# Nanobody design against a DUF6514 family protein from Oscillospiraceae

Target sequence: MRSVYMGDCRLGGGTVRYHLLVEEVEGLGENYGVQLEGFGQMEAISGVTVSQSRALALLEKLRRCAVTPTGLRDVVEDWLLS

Starting nanobody: QVQLQESGGGSVQPGGSLTLSCAASGYTSSFLAMGWFRQAPGKENEGVAAITTGRGTTTYADSVKGRFTISRDNAKDTVYLRMNSLKPEDTAIYYCASGGNIRLTRAFYRYWGQGTQVTVSS

The two are predicted to dock like this:
């Protein structure tokens, strides 16, 4: 599994960093996840989508909306179900 | 690091019922779906049912709709699969899995249990 830095968001109390997670699934190609780090926390969800373009768009939404590690799972679940 | 432990497998006659359990431990905030896959002899691994960790949204394979029910106890990070009206074609090793998407596609499930055998025969 690889982690690729994609950018950050500066908040008054610190910085959140956003990474793309890349994993090869045997016989099925790559899947993509997301990882956030900040405020002494790191949260990651792998296997969110098989579309690189959708994963990058999700990460940009997470960064633009200043999503923090604590909120990551709820936001991704809502994104998947919308 | 997520560990998944299945239990509840066994042998039943056609028309019988079983309930499978799967307990998750470790980094349980790293997945947003838990579900069940099965592998029958000579067949591909196929998704059976899954449930999301937040809203509890469920999905089922067409072959089990109306017969199987997936549920979750959020307090224990435990998922249950109640299987009713079992048929010989339900015979398989059942695997618990957790991952980043609710779709019943193996590619989205990072963590897997060791499996529990379900046998349905006369």
């Amino acid at each position: 599994m690889r982690s690729v830095y994609m950018g950050d968001c500066r908040l008054g109390g610190g910085t959140v960093r956003y990474h793309l997670l890349v994993e090869e699934v045997e016989g099925l190609g790559e899947n993509y996840g997301v990882q956030l780090e900040g405020f002494g926390q790191m949260e990651a969800i792998s296997g969110v989508t098989v579309s690189q373009s959708r994963a990058l768009a999700l990460l940009e939404k997470l960064r633009r909306c200043a999503v923090t590690p604590t909120g990551l799972r709820d936001v991704v679940e809502d994104w998947l179900l919308s | 690091q997520v560990q998944l432990q299945e239990s509840g497998g066994g042998s039943v006659q056609p028309g019988g019922s079983l309930t499978l359990s799967c307990a998750a431990s470790g980094y349980t905030s790293s997945f947003l779906a838990m579900g069940w896959f099965r592998q029958a002899p000579g067949k591909e691994n196929e998704g059976v049912a899954a449930i999301t960790t937040g809203r509890g949204t469920t999905t089922y394979a067409d072959s089990v709709k109306g017969r199987f029910t997936i549920s979750r106890d959020n307090a224990k990070d435990t998922v249950y699969l109640r299987m009713n009206s079992l048929k010989p074609e339900d015979t398989a090793i059942y695997y618990c899995a957790s991952g980043g998407n609710i779709r019943l596609t193996r590619a989205f499930y990072r963590y897997w249990g060791q499996g529990t055998q379900v046998t349905v025969s006369s």

All structures and binding changes here come from computer prediction, not from experiments. Residues are numbered sequentially along each chain, without an antibody numbering scheme.

The site on the target includes strands carrying Glu23, Leu28, Asn31 and Met42 to Ile45, a loop from Ser46 to Val50, and a helical stretch from Arg73 to Leu81. The nanobody's CDR1 lies across the Glu43 strand and the helix, CDR2 meets the helix, and CDR3 follows the loop and neighbouring strands. Each variant edits the nanobody and is compared with the running best, initially the starting design. Edits carry forward only when predicted binding improves.

## 1. Positions 53 and 54

This CDR2 variant has alanine in place of Thr53, which grazes the target's Arg73 and Glu77, and histidine in place of Gly54, whose backbone hydrogen-bonds to Glu77. Predicted affinity is lower. His54 keeps that bond, rests against Arg73 and bonds to Asp74, but the binder's Ser29 loses its bond to the target's Glu43. The gains in CDR2 may come at CDR1's expense.

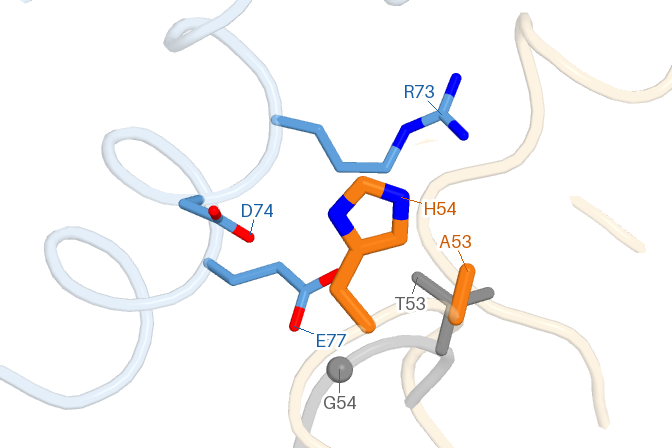
Histidine in place of Gly54 and alanine in place of Thr53, with old side chains gray, new ones orange, and the target's Arg73, Asp74 and Glu77 blue. Here and below, any dashes link polar atoms that lie close in one sampled model; a bond that most other predictions lack is treated as absent in the text.

## 2. Positions 31 and 108

Glutamine goes in place of Phe31, a CDR1 residue that brushes the target's Arg73, and threonine in place of Phe108, which in CDR3 covers the target's Gly47 to Val50. The pair is predicted to diminish binding sharply. Gln31 makes a backbone bond to Arg73, while Thr108 picks up the target's Asn31 but leaves Val48 and Val50. The binder's Gly100 also loses its backbone bond to the target's Ser46. Reduced hydrophobic cover on the loop is one plausible cause.

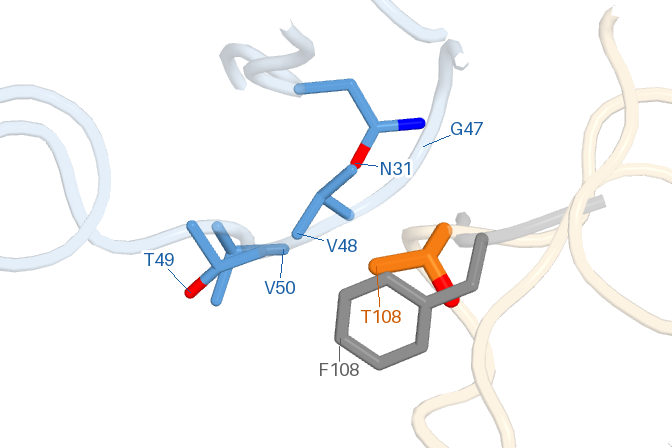
Threonine in place of Phe108, beside the target's Asn31 and Gly47 to Val50.

## 3. Positions 30 and 54

The edits are asparagine in place of Ser30, which skims the target's Ala44 to Ser46, and glutamine in place of Gly54, the backbone partner of Glu77. Predicted affinity falls. Asn30 stays peripheral, and Gln54 adds a bond to Asp74, but the binder's Arg110 loses its salt bridge with the target's Glu23. Neither variant that reaches Asp74 has benefited, although each carries a second edit.

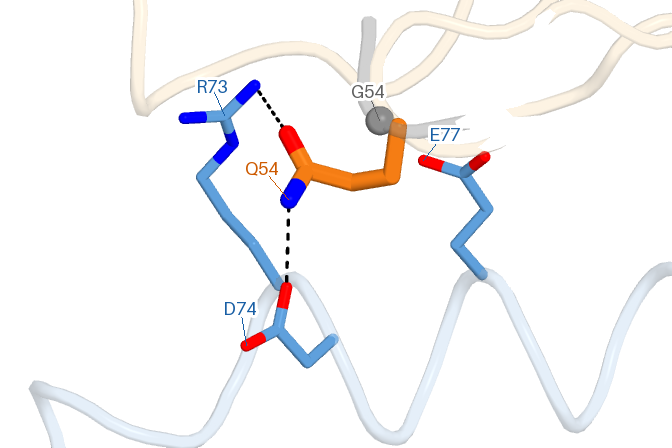
Glutamine in place of Gly54, near the target's Arg73, Asp74 and Glu77.

## 4. Position 99

The sole edit is alanine in place of Gly99, in CDR3, which only grazes the target's Ser46. It is predicted to diminish binding. New backbone bonds form to the target's Ser46 and Gly47, while the binder's Gly54 loses its bond to Glu77. These contacts do not clearly explain the result; CDR3 may need glycine's conformational freedom here.

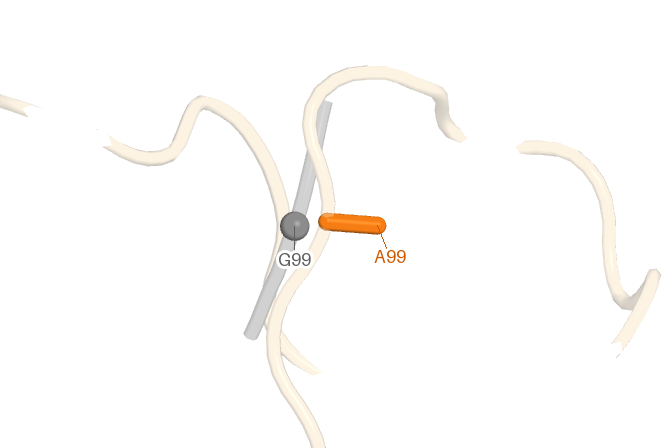
Alanine in place of Gly99, with no target residue close enough to be drawn.

## 5. Positions 31 and 108

This variant puts isoleucine in place of Phe31, at the edge of the target's Arg73, and leucine in place of Phe108, over Gly47 to Val50. It is predicted to boost binding and becomes the running best. Ile31 remains marginal, Leu108 still covers Gly47, Thr49 and Val50, and the binder's Gly100 gains a backbone bond to Gly47. A smaller hydrophobic side chain may let CDR3 settle closer, though either edit could be responsible.

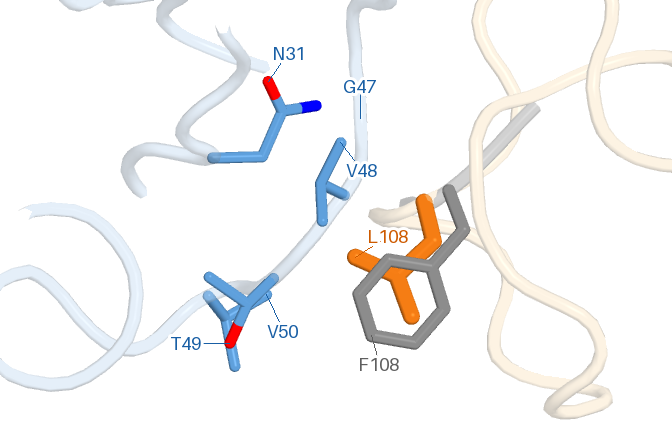
Leucine in place of Phe108, beside the target's Asn31 and Gly47 to Val50.

## 6. Positions 32 and 110

Histidine goes in place of Leu32, which nestles against the target's Ile45, Val76, Glu77 and Leu80, and glutamate in place of Arg110, which touches Met1 and forms a salt bridge with Glu23. Predicted affinity is far lower, and the complex cannot be placed reliably. Both a polar ring on a hydrophobic patch and an acid facing Glu23 are likely liabilities.

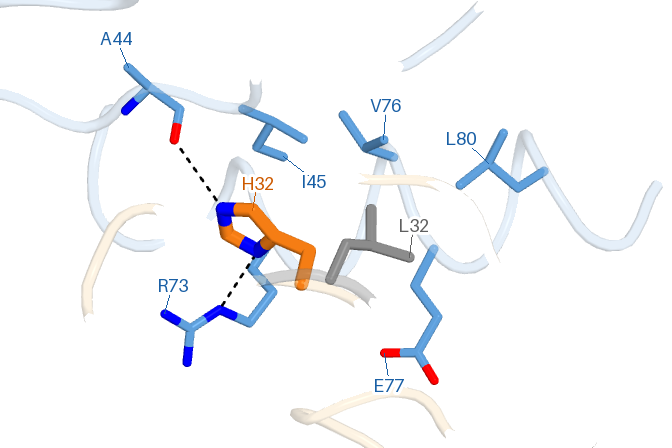
Histidine in place of Leu32, with the target's Ala44, Ile45, Arg73, Val76, Glu77 and Leu80.

## 7. Position 107

Here aspartate stands in place of Ala107, a CDR3 residue that touches the target's Leu28 and bonds through its backbone to the target's Asn31. This edit alone is predicted to diminish binding greatly. No dependable pose emerges, but a carboxylate among the target's Val25, Leu28 and Val50 would probably lose water without finding a partner.

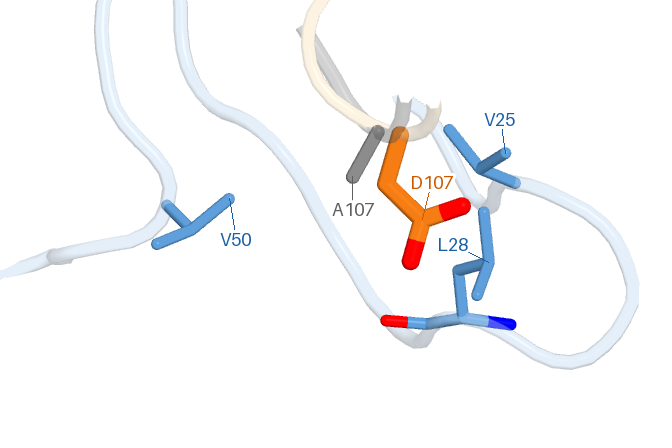
Aspartate in place of Ala107, laid onto the earlier design's pose, near the target's Val25, Leu28 and Val50.

## 8. Positions 102 and 110

Threonine in place of Ile102, which brushes the target's Leu81, accompanies glutamate in place of Arg110, the partner of Glu23. Predicted affinity drops steeply, leaving the binding mode uncertain. Both variants with Glu110 fare this way, which suggests repulsion from Glu23, although neither isolates the edit.

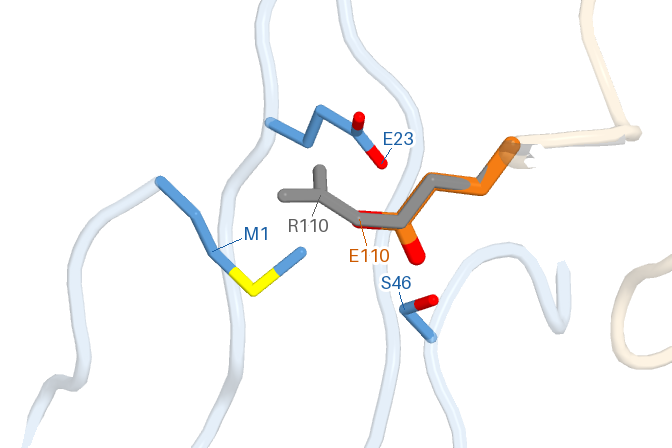
Glutamate in place of Arg110, laid onto the earlier design's pose, near the target's Met1, Glu23 and Ser46.

## 9. Positions 29 and 99

The variant carries arginine in place of Ser29, which hydrogen-bonds to the target's Glu43, and histidine in place of Gly99, beside Ser46. Binding is predicted to be much weaker, with no trustworthy arrangement of the chains. Arginine could in principle pair with Glu43, but either new side chain may be too bulky, and even alanine was unfavourable at 99.

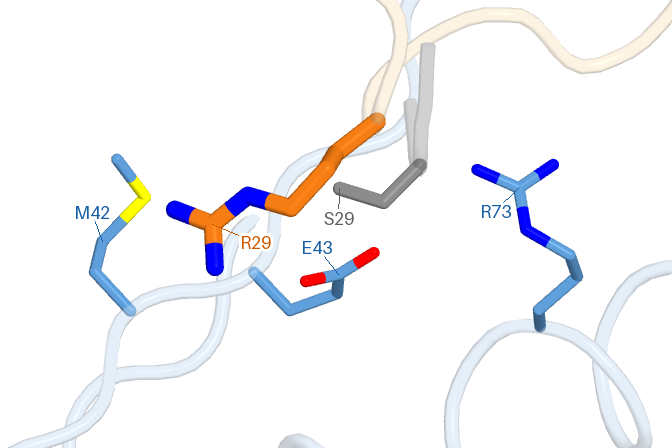
Arginine in place of Ser29, near the target's Met42, Glu43 and Arg73.

## 10. Positions 32 and 100

Lysine goes in place of Leu32, on the patch around the target's Ile45 and Val76, and tyrosine in place of Gly100, whose backbone pairs with Ser46 and Gly47. The edits are predicted to diminish binding severely, and the pose is unresolved. Lysine may bury a charge, while tyrosine may hold the two backbones apart.

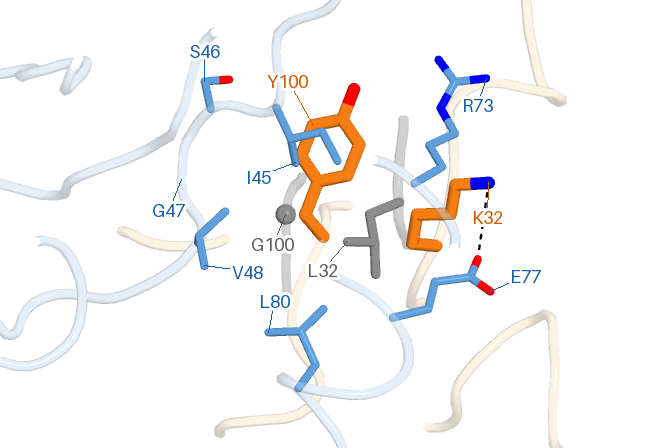
Lysine in place of Leu32 and tyrosine in place of Gly100, with the target's Ile45 to Val48, Arg73, Glu77 and Leu80.

## 11. Position 29

This variant has only aspartate in place of Ser29, the hydrogen-bond partner of the target's Glu43. Predicted affinity is much lower. Asp29 gives up Glu43 for a backbone bond to Arg73, and the binder's Tyr27 loses its bond to the target's Ala44. Swapping a hydroxyl donor for a like charge probably pushes CDR1 off the strand.

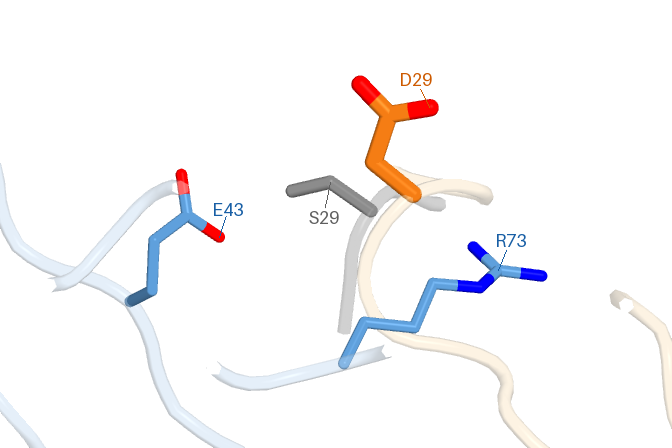
Aspartate in place of Ser29, with the target's Glu43 and Arg73.

## 12. Positions 31 and 107

The edits are asparagine in place of Ile31, which skims the target's Arg73, and glutamine in place of Ala107, against the target's Leu28. Together they are predicted to diminish binding markedly. Gln107 reaches the target's Val50 and the backbone of Glu30, and the binder's Asn31 makes a backbone bond to Arg73. However, the binder's Tyr27 and Ser29 lose their bonds to the target's Glu43 and Ala44, which likely outweighs the gains.

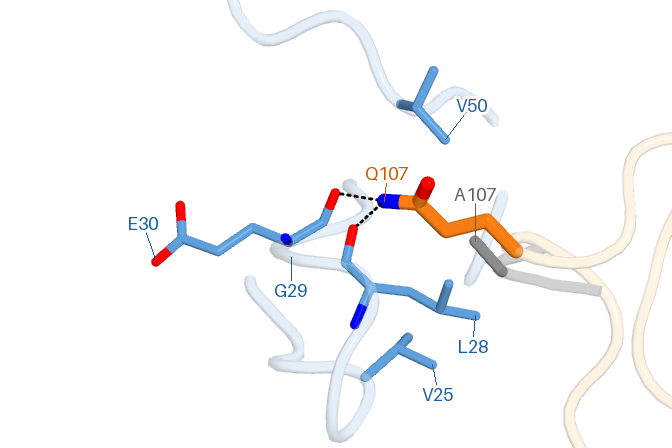
Glutamine in place of Ala107, among the target's Val25, Leu28, Gly29, Glu30 and Val50.

## 13. Position 107

Now isoleucine stands in place of Ala107, which touches the target's Leu28 and bonds to its Asn31. Predicted affinity is higher, and this becomes the running best. Ile107 keeps the backbone bond and contacts the target's Val25, Leu28, Gly29 and Val50, while the binder's Leu108 gives up Val50. It seems to fill a hydrophobic hollow that alanine leaves partly empty and that suits aspartate and glutamine poorly.

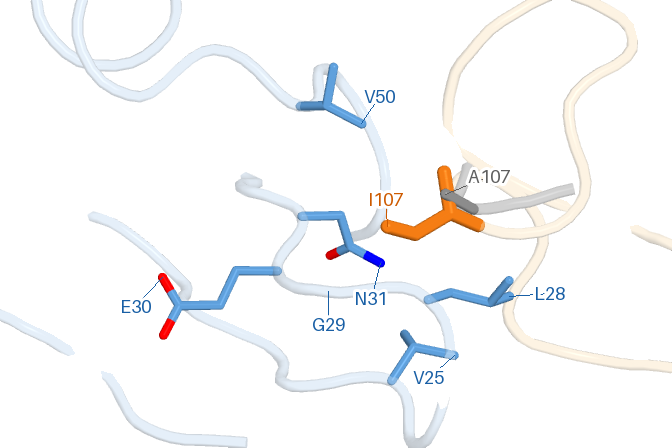
Isoleucine in place of Ala107, among the target's Val25, Leu28 to Asn31, and Val50.

## 14. Positions 53 and 108

Tyrosine goes in place of Thr53, close to the target's Arg73 and Glu77, and threonine in place of Leu108, which lies on Gly47 and Thr49. The result is a large fall in predicted affinity. Tyr53 leans on Arg73, but Thr108 retains only Gly47. As in variant 2, threonine may cover too little of the loop, though again it is not the only edit.

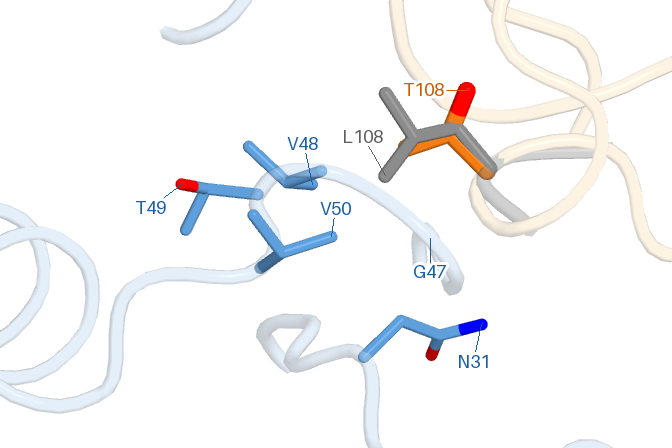
Threonine in place of Leu108, beside the target's Asn31 and Gly47 to Val50.

## 15. Positions 99 and 100

This variant has arginine in place of Gly99, next to the target's Ser46, and valine in place of Gly100, whose backbone bonds to that serine. Predicted affinity is far lower, and no convincing pose is found. Every variant that replaces either glycine has lost ground, suggesting that this stretch has little room for side chains.

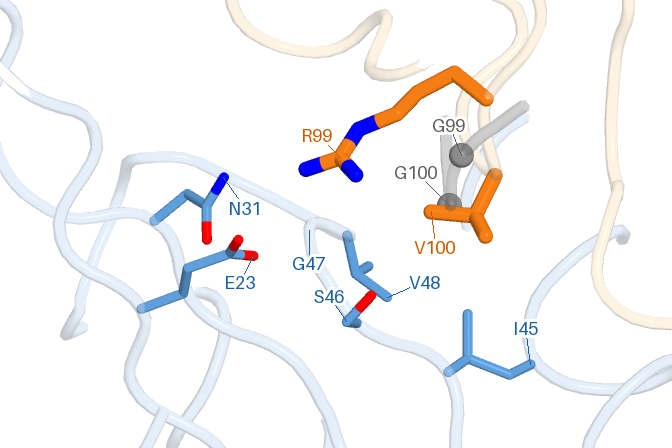
Arginine in place of Gly99 and valine in place of Gly100, with the target's Glu23, Asn31 and Ile45 to Val48.

## 16. Positions 53 and 56

CDR2 receives aspartate in place of Thr53, which grazes the target's Arg73 and Glu77, and aspartate in place of Gly56, which grazes Glu77. These edits are predicted to diminish binding substantially. Asp53 forms a salt bridge with Arg73, yet the binder's Tyr27 loses its bonds to Glu43 and Ala44, and its Thr28 a backbone bond to Arg73. Extra negative charge near the target's Glu77 may shift the whole nanobody.

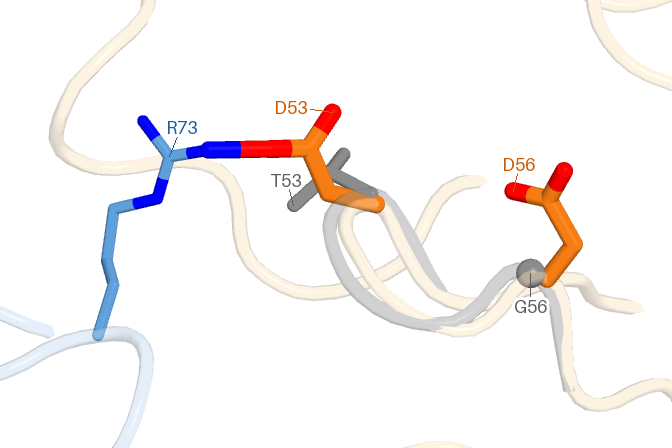
Aspartates in place of Thr53 and Gly56, with the target's Arg73.

## 17. Position 108

The single edit is glutamine in place of Leu108, which rests on the target's Gly47 and Thr49. Predicted affinity declines. Gln108 only skims the loop, and the binder's Arg106 and Ile107 lose contact with the target's Leu28 and Gly29, respectively. A hydrophobic residue here appears to help seat its CDR3 neighbours.

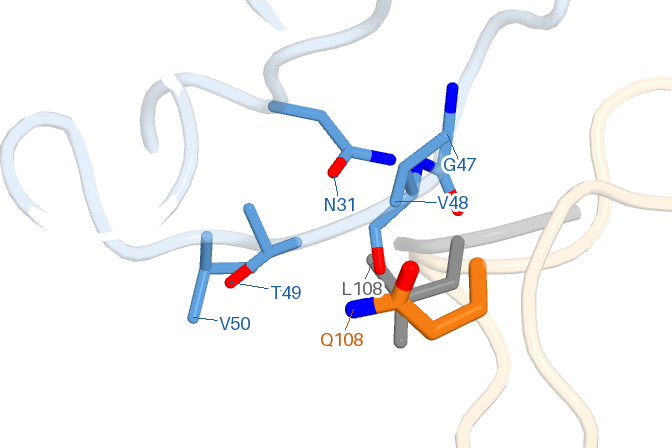
Glutamine in place of Leu108, beside the target's Asn31 and Gly47 to Val50.

## 18. Positions 32 and 105

Isoleucine goes in place of Leu32, which contacts the target's Ile45, Val76, Glu77 and Leu80, and arginine in place of Thr105, a CDR3 residue with no consistent target contact. The pair is predicted to boost binding and gives a new running best. Ile32 trades Leu80 for Arg73, while Arg105 just reaches Val50. Isoleucine may fit the patch better, or added positive charge may suit this acidic target; the contacts do not settle it.

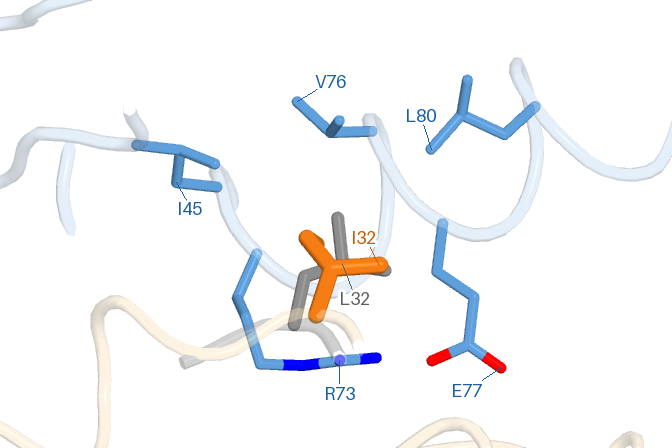
Isoleucine in place of Leu32, with the target's Ile45, Arg73, Val76, Glu77 and Leu80.

## 19. Positions 52 and 108

Lysine in place of Thr52, which touches and hydrogen-bonds to the target's Glu77, comes with asparagine in place of Leu108, against Thr49. Predicted affinity plunges, and the docking is too uncertain to interpret. Lysine may be too long for threonine's close fit, and asparagine resembles the other unfavourable polar replacements at 108.

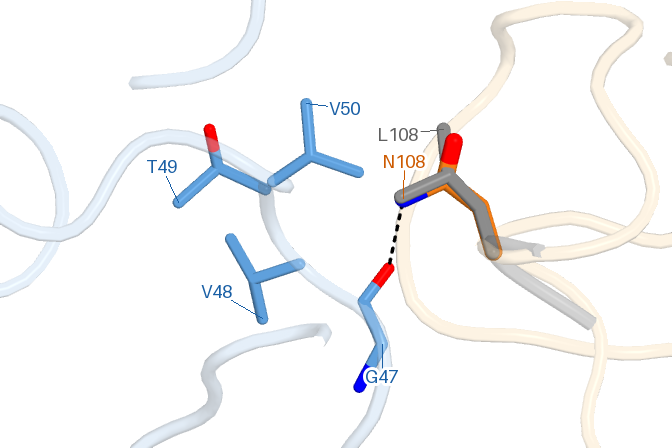
Asparagine in place of Leu108, beside the target's Gly47 to Val50.

## The resulting design

The best design overall is variant 18, carrying Ile31, Ile32, Arg105, Ile107 and Leu108. Its predicted affinity is far higher than the starting nanobody's, and its interface is modelled with confidence.

Final sequence: QVQLQESGGGSVQPGGSLTLSCAASGYTSSIIAMGWFRQAPGKENEGVAAITTGRGTTTYADSVKGRFTISRDNAKDTVYLRMNSLKPEDTAIYYCASGGNIRLRRILYRYWGQGTQVTVSS

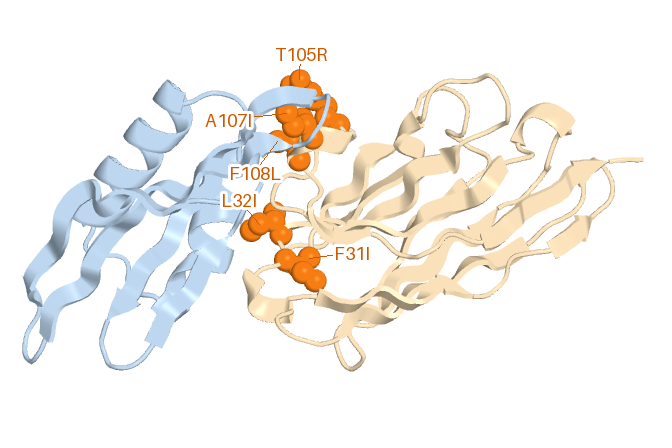
The whole final complex, with the target pale blue, the binder pale orange, and side chains that differ from the start as orange spheres.

## What this target wants from a binder

The predictions favor aliphatic side chains at three binder positions. Isoleucine at 107, the only gain traced to a single edit, fills the hollow formed by the target's Val25, Leu28 and Val50. Leucine at 108 covers the loop at Thr49, and isoleucine or leucine at 32 sits against Ile45 and Val76. Ile31 and Arg105 belong to improved variants, but their own contributions are unknown.

The predictions also favor keeping the polar anchors. The binder's Tyr27 and Ser29 hold the target's Glu43, its Thr52, Gly54 and Arg55 engage Glu77, and Arg55 also pairs with Asp78. In CDR3, the binder's Asn101 bonds to the backbone of the target's Val48, and Arg110 pairs with Glu23. Glycines at 99 and 100 appear to allow a close backbone approach to the target's Ser46.

On this computed evidence, avoid polar or charged residues at binder positions 32, 107 and 108, side chains on those two glycines, and acids facing the target's Glu23, Glu43 or Glu77. New hydrogen bonds or salt bridges do not pay off in these predictions when CDR1 loses its hold on Glu43.